# Side-chain changes in a nanobody against the ParE toxin

The target was the ParE toxin of the type II toxin-antitoxin system parDE from Algoriphagus.

Target sequence: MNHQVLLKPEAEIDLREIFEWYDGKMLGLGDKFLEDFYSKINQVKNFPHSYQVHYKKFRFAFLTKFPVSIHFVIEERRVAVLGIFPTAGNPANWS

Starting nanobody, numbered sequentially along its chain: QVQLVETGGGLVQPGGSLRLSCTASGYFFILYGMNWVRQAPGKGLEWLSGISPDKSSTYYVDSVKGRFTISRDNAKNTLYLQMNSLQPDDTAVYFCARADYYGDVGDLAYWGQGTQVTVSS

The two are predicted to dock like this:
């Protein structure tokens, strides 16, 4: 069953901050990051239960090209994205 | 705060054209689908058109297909509706609206104040 994706306010802020950090390093790199995010979130929304529960009800999905993870929970008819974090550190530490 | 502000409405003769604009602020524009909806005098809301965040998909109700074109400029946080071959039954308040869910086009959560389009000879 296909799930809709709800970005919690904190996750939307995370996305903007990571986008701006990459685009600040090289114009257009933020767009490449968002493409990687879009590709991964589509896999998550189509098969959300294929991602293991790691802590309580939280699940993680890792982007393919960027060192970033998507943190989410499964709700009745949606995937709620709670946060987006670099796997090797947070983007502020990269600047 | 999500804000959507429509402009470009006005009075036009039958067969004429108008281009509506919707300027968005208060959210990350490129993450969400955007839509146009209208309300004719004394009528309910009619969904007209939607466009995906990356512009790869556009959708139209049959009554405007071929006459109206939806587009977006993600660098300017602006949604457009090009309306050609306007007829009197296109007279309405036109609203832009944002999808609630990431990547989706429908399920509209946020709305602008609307702009009046009047088609009259």
């Amino acid at each position: 069953m296909n799930h809709q994706v709800l970005l919690k306010p904190e996750a939307e802020i995370d996305l903007r901050e990571i986008f701006e950090w990459y685009d600040g390093k090289m114009l257009g790199l933020g767009d490449k990051f968002l493409e990687d995010f879009y590709s991964k979130i589509n896999q998550v929304k189509n098969f959300p239960h294929s991602y293991q529960v790691h802590y309580k009800k939280f699940r993680f999905a890792f982007l393919t090209k960027f060192p970033v993870s998507i943190h989410f929970v499964i709700e009745e008819r949606r995937v709620a994205v709670l946060g987006i974090f670099p796997t090797a550190g947070n983007p502020a530490n990269w600047s | 705060q999500v804000q959507l502000v429509e402009t470009g409405g006005g009075l036009v003769q039958p067969g004429g054209s108008l281009r509506l604009s919707c300027t968005a602020s208060g959210y990350f524009f490129i993450l969400y689908g955007m839509n146009w909806v209208r309300q004719a005098p004394g009528k309910g809301l009619e969904w007209l058109s939607g466009i995906s965040p990356d512009k790869s998909s556009t959708y139209y109700v049959d009554s405007v297909k071929g006459r109206f074109t939806i587009s977006r400029d993600n660098a300017k946080n602006t949604l457009y509706l090009q309306m050609n071959s306007l007829q009197p039954d296109d007279t309405a308040v036109y609203f832009c609206a944002r999808a609630d869910y990431y990547g989706d086009v429908g399920d509209l959560a946020y709305w602008g104040q609307g702009t009046q389009v009047t088609v009259s000879s």

Every structure and outcome here was computed rather than measured, with each effect judged by comparing predicted interfaces.

## Round 1: Y32K and Y102P

The binder bearing Y32K and Y102P was predicted to engage the target far less tightly than the starting design, which remained the baseline. In CDR1, Tyr32 had rested against the target's Glu12 and hydrogen-bonded to it. In CDR3, Tyr102 had made a backbone-to-backbone hydrogen bond with the target's Val5 while nestling among Val5, Leu7, Phe37, Tyr38 and Ile41.

The variant could not be placed reliably, so its contacts are unknown. Proline lacks the amide hydrogen used in backbone pairing, a plausible problem, but either change could have been responsible.

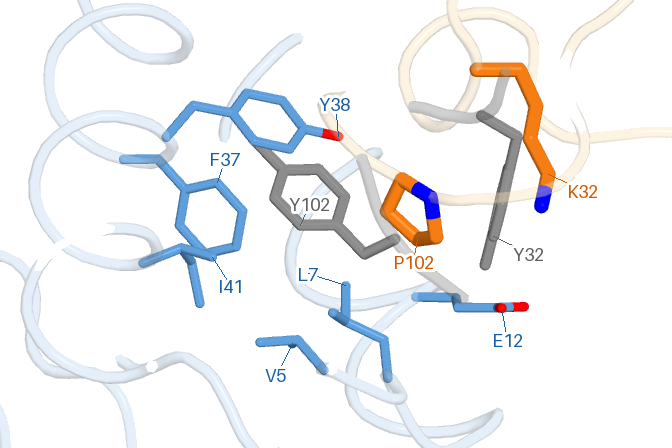
Y102P and Y32K near target Val5, Leu7, Glu12 and Tyr38, with old side chains in gray, new ones in orange and target residues in blue. Dashes in these pictures mark polar contacts in a single prediction; the text counts only contacts that most of the models share.

## Round 2: L31I and Y102I

The model said that L31I and Y102I together strengthened the interface, and both entered the baseline. In CDR1, Leu31 had touched the target's Glu12 and Leu15. Ile31 kept Leu15, traded Glu12 for Leu34 and added a backbone hydrogen bond to the target's Tyr38. Ile102 preserved the old tyrosine's backbone bond and all its packing partners except Tyr38.

Compact, branched side chains may have suited this largely hydrophobic surface, though neither change was tested alone.

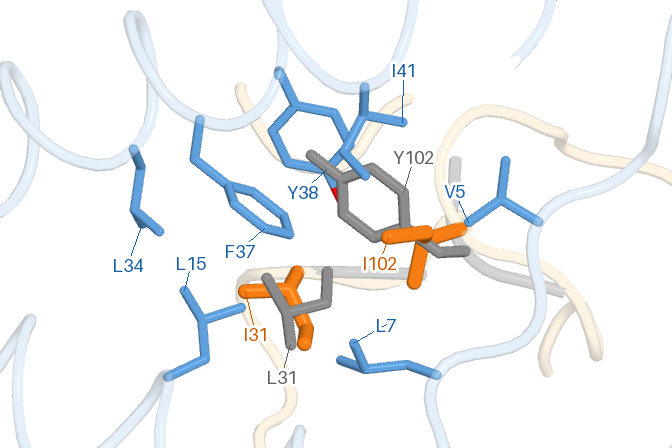
Y102I and L31I among target Val5, Leu7, Leu15, Leu34, Phe37, Tyr38 and Ile41.

## Round 3: F28I and I102L

It seemed from the prediction that the variant with F28I and I102L bound far less strongly than the baseline, so it was set aside. Phe28 in CDR1 had spread across Glu12, Leu15, Arg16 and Phe19 on a target helix, with a backbone hydrogen bond to Glu12. Ile28 reached only Arg16.

Leu102 kept the same partners as Ile102. The visible damage was therefore at binder position 28, although that did not clear the leucine.

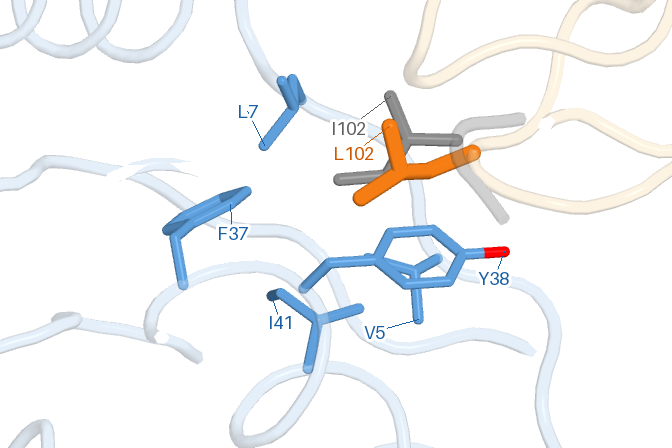
I102L beside target Val5, Leu7, Phe37, Tyr38 and Ile41.

## Round 4: F28I

With F28I alone, the binder's predicted grip loosened, and Phe28 stayed. Ile28 touched the target's Leu15, Arg16 and Leu34 but gave up Glu12 and Phe19. Its neighbors suffered too: Ile30 left the target's Phe19, and Ile31 left Leu15 and Leu34. A new backbone hydrogen bond from binder Gly26 to target Arg16 did not compensate.

The aromatic ring probably helped seat the whole loop. The loss was smaller than in round 3, suggesting that I102L had added a cost there.

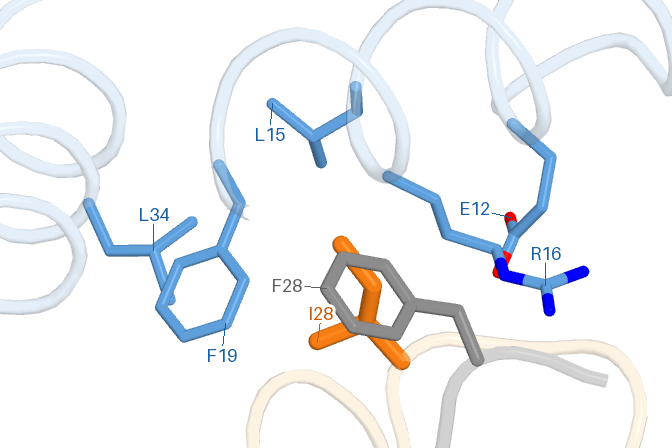
F28I against target Glu12, Leu15, Arg16, Phe19 and Leu34.

## Round 5: Y101I

Swapped into the baseline, Y101I left predicted binding about the same and was not kept. Tyr101 in CDR3 had lain along Gln4, Val5 and Leu6 of a target strand, and Ile101 retained the first two. Elsewhere, binder Asp100 gained a salt bridge with target Arg78, while binder Ile102 lost touch with target Ile41. The gain and losses may have roughly cancelled.

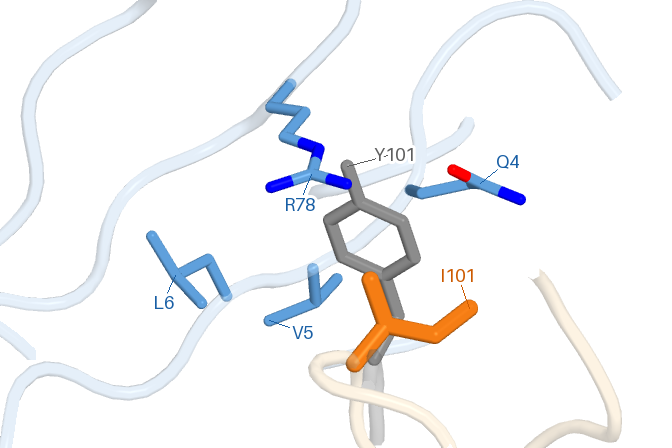
Y101I with target Gln4, Val5, Leu6 and Arg78.

## Round 6: P53D

As far as predicted binding went, P53D was detrimental, and it was dropped. Pro53 in CDR2 had only grazed the target's Tyr38. Asp53 hydrogen-bonded to that tyrosine, and binder Ile31 also settled against it.

These added contacts did not explain the loss. One possibility is that partly shielding a carboxylate from water cost more than the hydrogen bond returned.

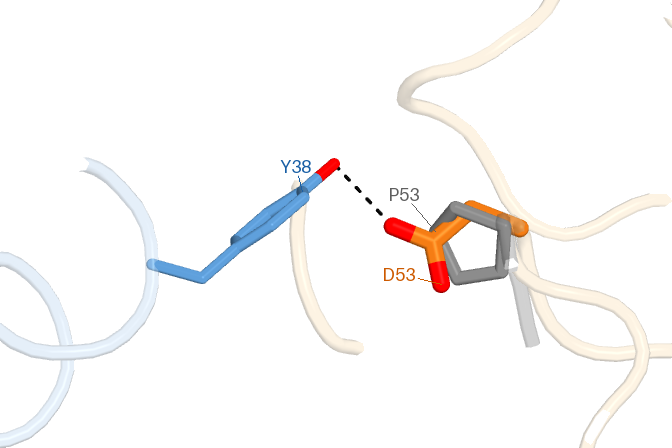
P53D next to target Tyr38.

## Round 7: F28S and D107H

The binder bearing F28S and D107H was predicted to engage the target far less tightly than the baseline, and neither change was kept. No dependable pose emerged. Serine is much too small to cover the helix surface that binder Phe28 had occupied, while histidine replaced the CDR3 aspartate that had hydrogen-bonded to the target's Gln4.

Round 4 made the missing ring a likely contributor, but the share due to D107H remained unknown.

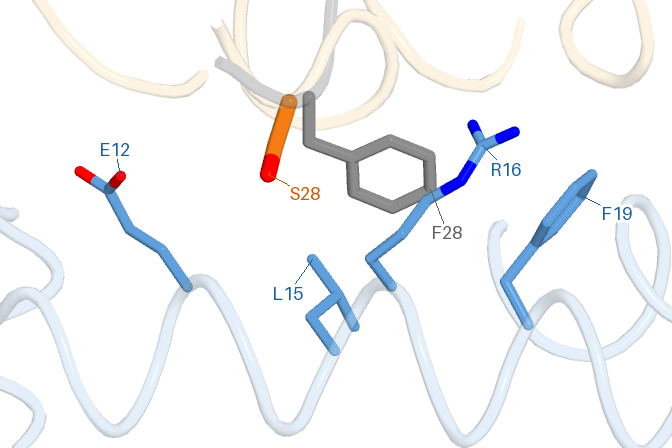
F28S with target Glu12, Leu15, Arg16 and Phe19.

## Round 8: Y27L and D104G

The model said that Y27L with D104G weakened the interface, so the baseline stood. Tyr27 in CDR1 had brushed the target's Glu12 and Arg16, and Leu27 made a backbone hydrogen bond to Arg16. Asp104 in CDR3 had only skimmed the target's Gln4 in this baseline, and Gly104 made no lasting contact.

Such small differences did not account for the result, although glycine may have made the loop more flexible.

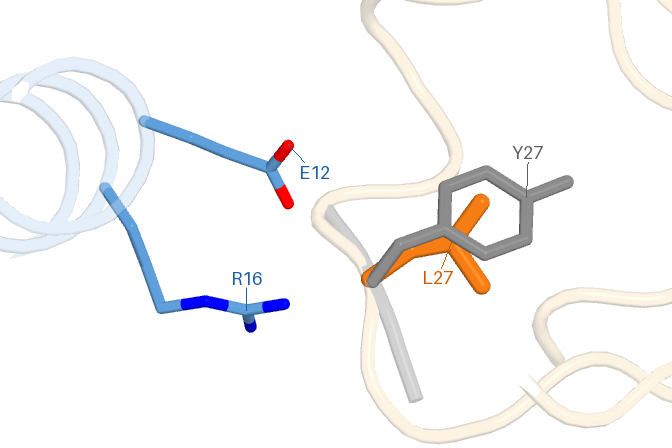
Y27L near target Glu12 and Arg16.

## Round 9: P53H

The P53H variant appeared, in the prediction, to bind more strongly than the baseline, and it took over that role. Where proline had hardly reached the target's Tyr38, His53 packed against it, and so did binder Ile31.

That Ile31 contact had also appeared with P53D, so it was unlikely to be the whole explanation. More probably, histidine offered the tyrosine a flat ring without a negative charge.

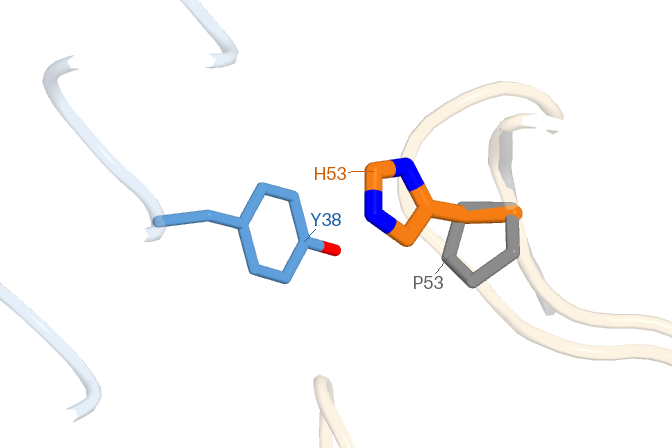
P53H next to target Tyr38.

## Round 10: D100E

The modelled grip of the D100E variant tightened, and the change was carried forward. Both Asp100 and Glu100 in CDR3 made only glancing contact with the target's Leu6. The difference appeared further along the loop, where binder Asp107 regained the hydrogen bond to target Gln4 seen in earlier designs.

Glutamate carries the same charge on a longer side chain, which may have let the loop settle differently. Its own contacts offered no explanation.

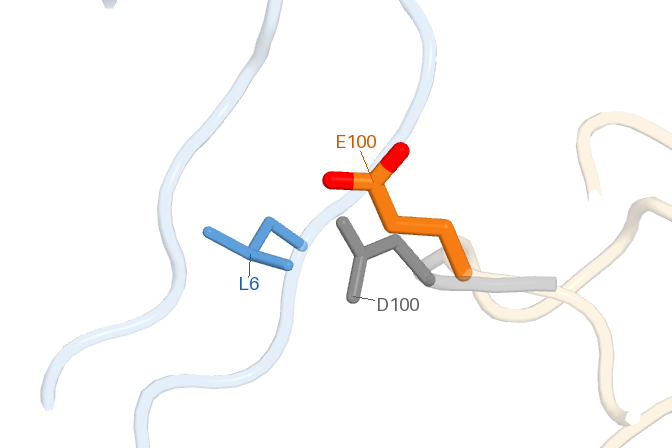
D100E beside target Leu6.

## Round 11: H53Y and Y101I

Swapped into the baseline, H53Y and Y101I impaired predicted binding and were discarded. Tyr53 still leaned on the target's Tyr38, but binder Ile31 no longer did. Ile101 lost the target's Leu6, while binder Glu100 picked up that contact and a salt bridge to target Arg78. The bond from binder Asp107 to target Gln4 disappeared.

Y101I had been neutral earlier, which cast suspicion on the bulkier Tyr53. The baseline had changed since then, however, so the blame was uncertain.

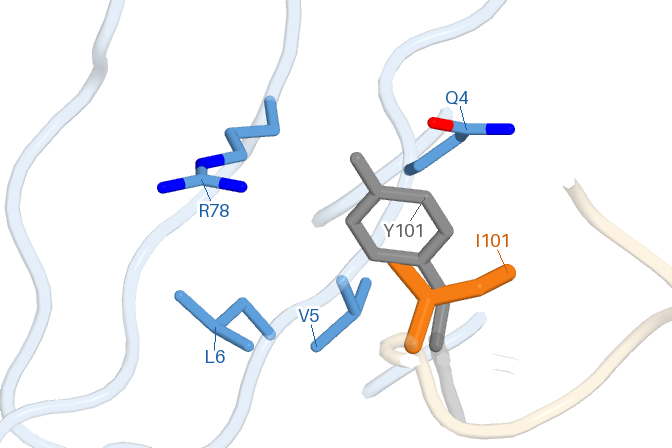
Y101I alongside target Gln4, Val5, Leu6 and Arg78.

## Round 12: I31L and Y32Q

For predicted binding, the pairing of I31L and Y32Q was severely detrimental, and the baseline held. Leu31 kept the target's Leu15 and Tyr38, including the backbone hydrogen bond, but lost Leu34. Gln32 gave up both the packing and the hydrogen bond with target Glu12 and merely brushed Tyr38. Binder Ile102 also lost a contact with target Tyr38 that it had by then acquired.

Glutamine can form hydrogen bonds, but it may have been a poor substitute for a rigid ring tipped with a hydroxyl. Its effect was not separated from that of I31L.

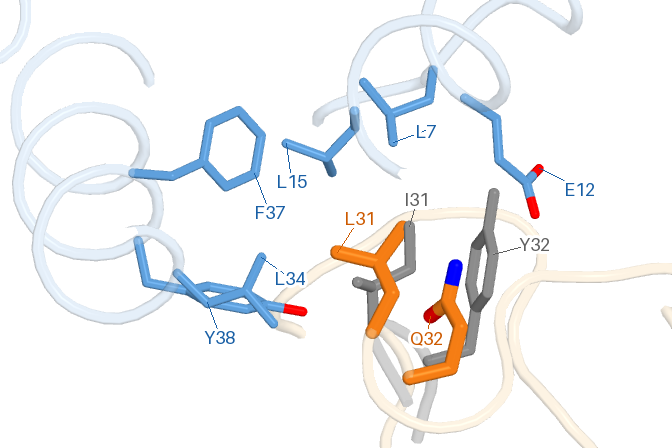
I31L and Y32Q among target Leu7, Glu12, Leu15, Leu34, Phe37 and Tyr38.

## Round 13: F28P

The binder bearing F28P was expected to engage the target far less tightly than the baseline, so Phe28 remained. Pro28 touched only the target's Glu12, losing the backbone hydrogen bond to it and all packing with Leu15, Arg16 and Phe19.

Proline has little reach, restricts the backbone and cannot donate a backbone hydrogen bond. It probably disrupted both of the phenylalanine's roles at once.

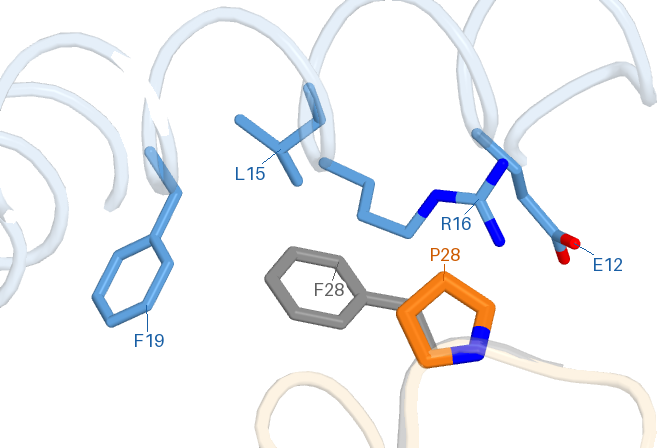
F28P against target Glu12, Leu15, Arg16 and Phe19.

## Round 14: Y27R and Y101F

According to the model, Y27R and Y101F weakened the interface, and neither was adopted. Tyr27 had scarcely met the target's Glu12, whereas Arg27 lay against it and formed a salt bridge. Phe101 covered the target's Gln4, Val5 and Leu6 just as tyrosine had.

The contacts did not explain the decline. Exposed salt bridges often contribute little because water competes for both charges, and either the arginine or the missing hydroxyl could have carried a cost.

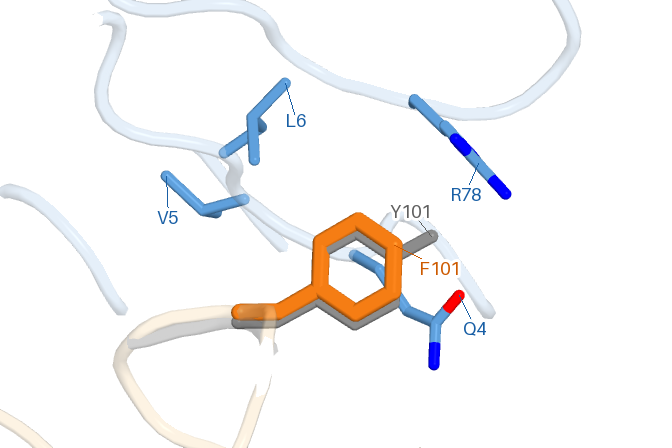
Y101F with target Gln4, Val5, Leu6 and Arg78.

## Round 15: Y27P

It seemed from the model that the Y27P variant bound less strongly than the baseline, and it was left behind. Pro27 exchanged the tyrosine's faint contact with target Glu12 for packing against Arg16. Next door, however, binder Phe28 lost its backbone hydrogen bond to target Glu12.

A residue that hardly touched the target could thus still matter, probably by shaping its neighbor's backbone.

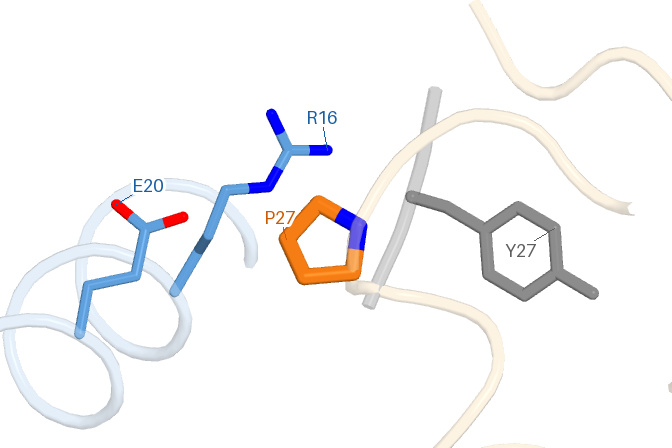
Y27P near target Arg16 and Glu20, with the old binder laid onto the new pose.

## Round 16: E100L

The predicted grip of the E100L variant neither tightened nor loosened appreciably, and Glu100 stayed. Leu100 packed against the target's Leu6, which glutamate had only grazed, but this hydrophobic pairing brought no clear reward.

A negative charge at binder position 100 therefore looked unnecessary. Read with round 10, this suggested that moving away from aspartate mattered more than choosing glutamate in particular.

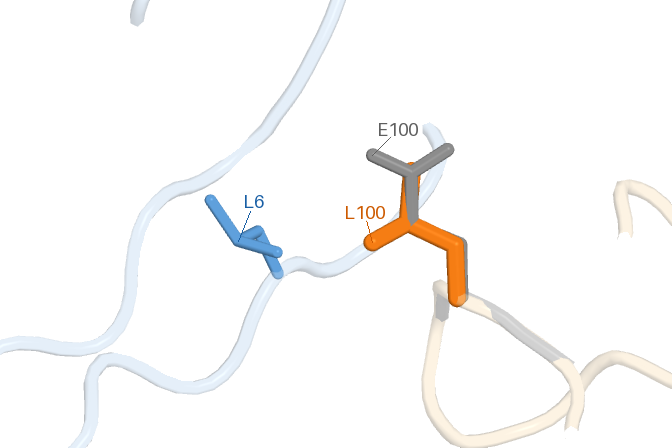
E100L beside target Leu6.

## Round 17: H53D

Introduced into the baseline, H53D greatly impaired computed binding and was rejected. Like histidine, Asp53 packed against the target's Tyr38, and it even added a hydrogen bond, so the contacts alone gave no reason for the drop.

Aspartate had now lost to both proline and histidine here. That supported the inference that a negative charge was poorly accommodated beside this tyrosine.

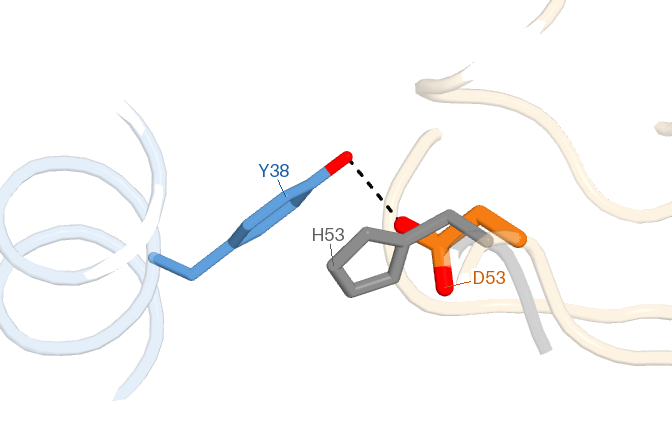
H53D next to target Tyr38.

## Round 18: I102P and D104N

As far as modelled binding went, I102P with D104N was highly detrimental, and the baseline was retained. Pro102 lost the backbone bond to the target's Val5 and the packing with Val5, Phe37, Tyr38 and Ile41, keeping only Leu7. Asn104 replaced a salt bridge to target Lys45 with a hydrogen bond to Gln4. Binder Asp107 lost its own bond to that glutamine, while binder Ile31 gained contact with target Glu12.

As in round 1, proline probably interfered with pairing along the target strand, though the lost charge may also have contributed.

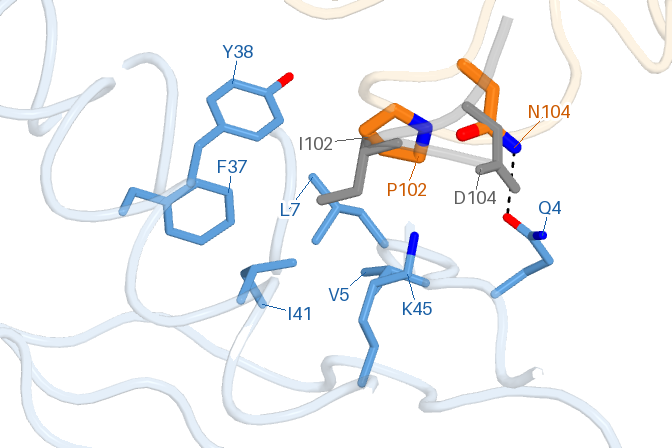
I102P and D104N among target Gln4, Val5, Leu7, Phe37, Tyr38, Ile41 and Lys45.

## The final design

The best design was the baseline set in round 10, carrying L31I, P53H, D100E and Y102I. It was predicted to bind far better than the starting nanobody, and its interface was modelled with confidence.

Final sequence: QVQLVETGGGLVQPGGSLRLSCTASGYFFIIYGMNWVRQAPGKGLEWLSGISHDKSSTYYVDSVKGRFTISRDNAKNTLYLQMNSLQPDDTAVYFCARAEYIGDVGDLAYWGQGTQVTVSS

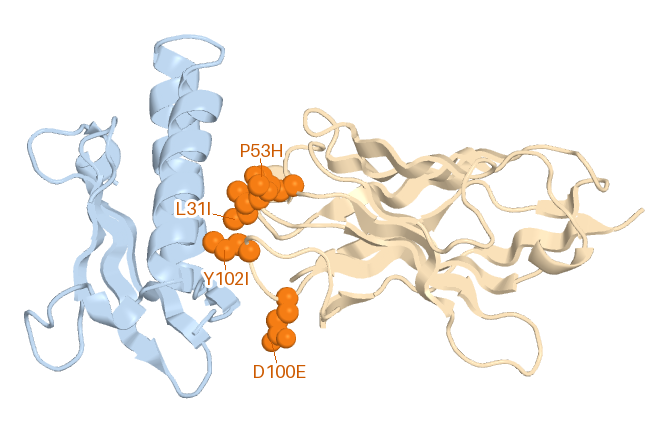
The whole final complex, with the target in pale blue, the binder in pale orange and side chains that differ from the start as orange spheres.

## What this target wants from a binder

Against the target's helices, the predictions favored an aromatic and hydrophobic CDR1. Phe28 had the clearest support, covering target Glu12, Leu15, Arg16 and Phe19. Ile30 and Ile31 extended the packing to target Leu34, and Tyr32 hydrogen-bonded to target Glu12. In CDR2, histidine was the preferred residue at position 53, facing target Tyr38.

In CDR3, the predictions favored isoleucine at 102, with its backbone bonded to target Val5 and its side chain tucked between strand and helix. Binder Asp104 and Asp107 supplied polar links to target Lys45 and Gln4. The evidence for binder positions 31, 32, 102, 104 and 107 came only from paired changes, and position 30 was never varied. There was some latitude at 100, where glutamate and leucine fared alike, and at 101, where isoleucine on its own matched tyrosine.

The predictions argued against removing the ring at binder position 28, placing aspartate at 53, or putting proline at 27, 28 and probably 102. An extra hydrogen bond or salt bridge was no guarantee of improvement, and the favored designs combined broad hydrophobic packing with intact backbone hydrogen bonds.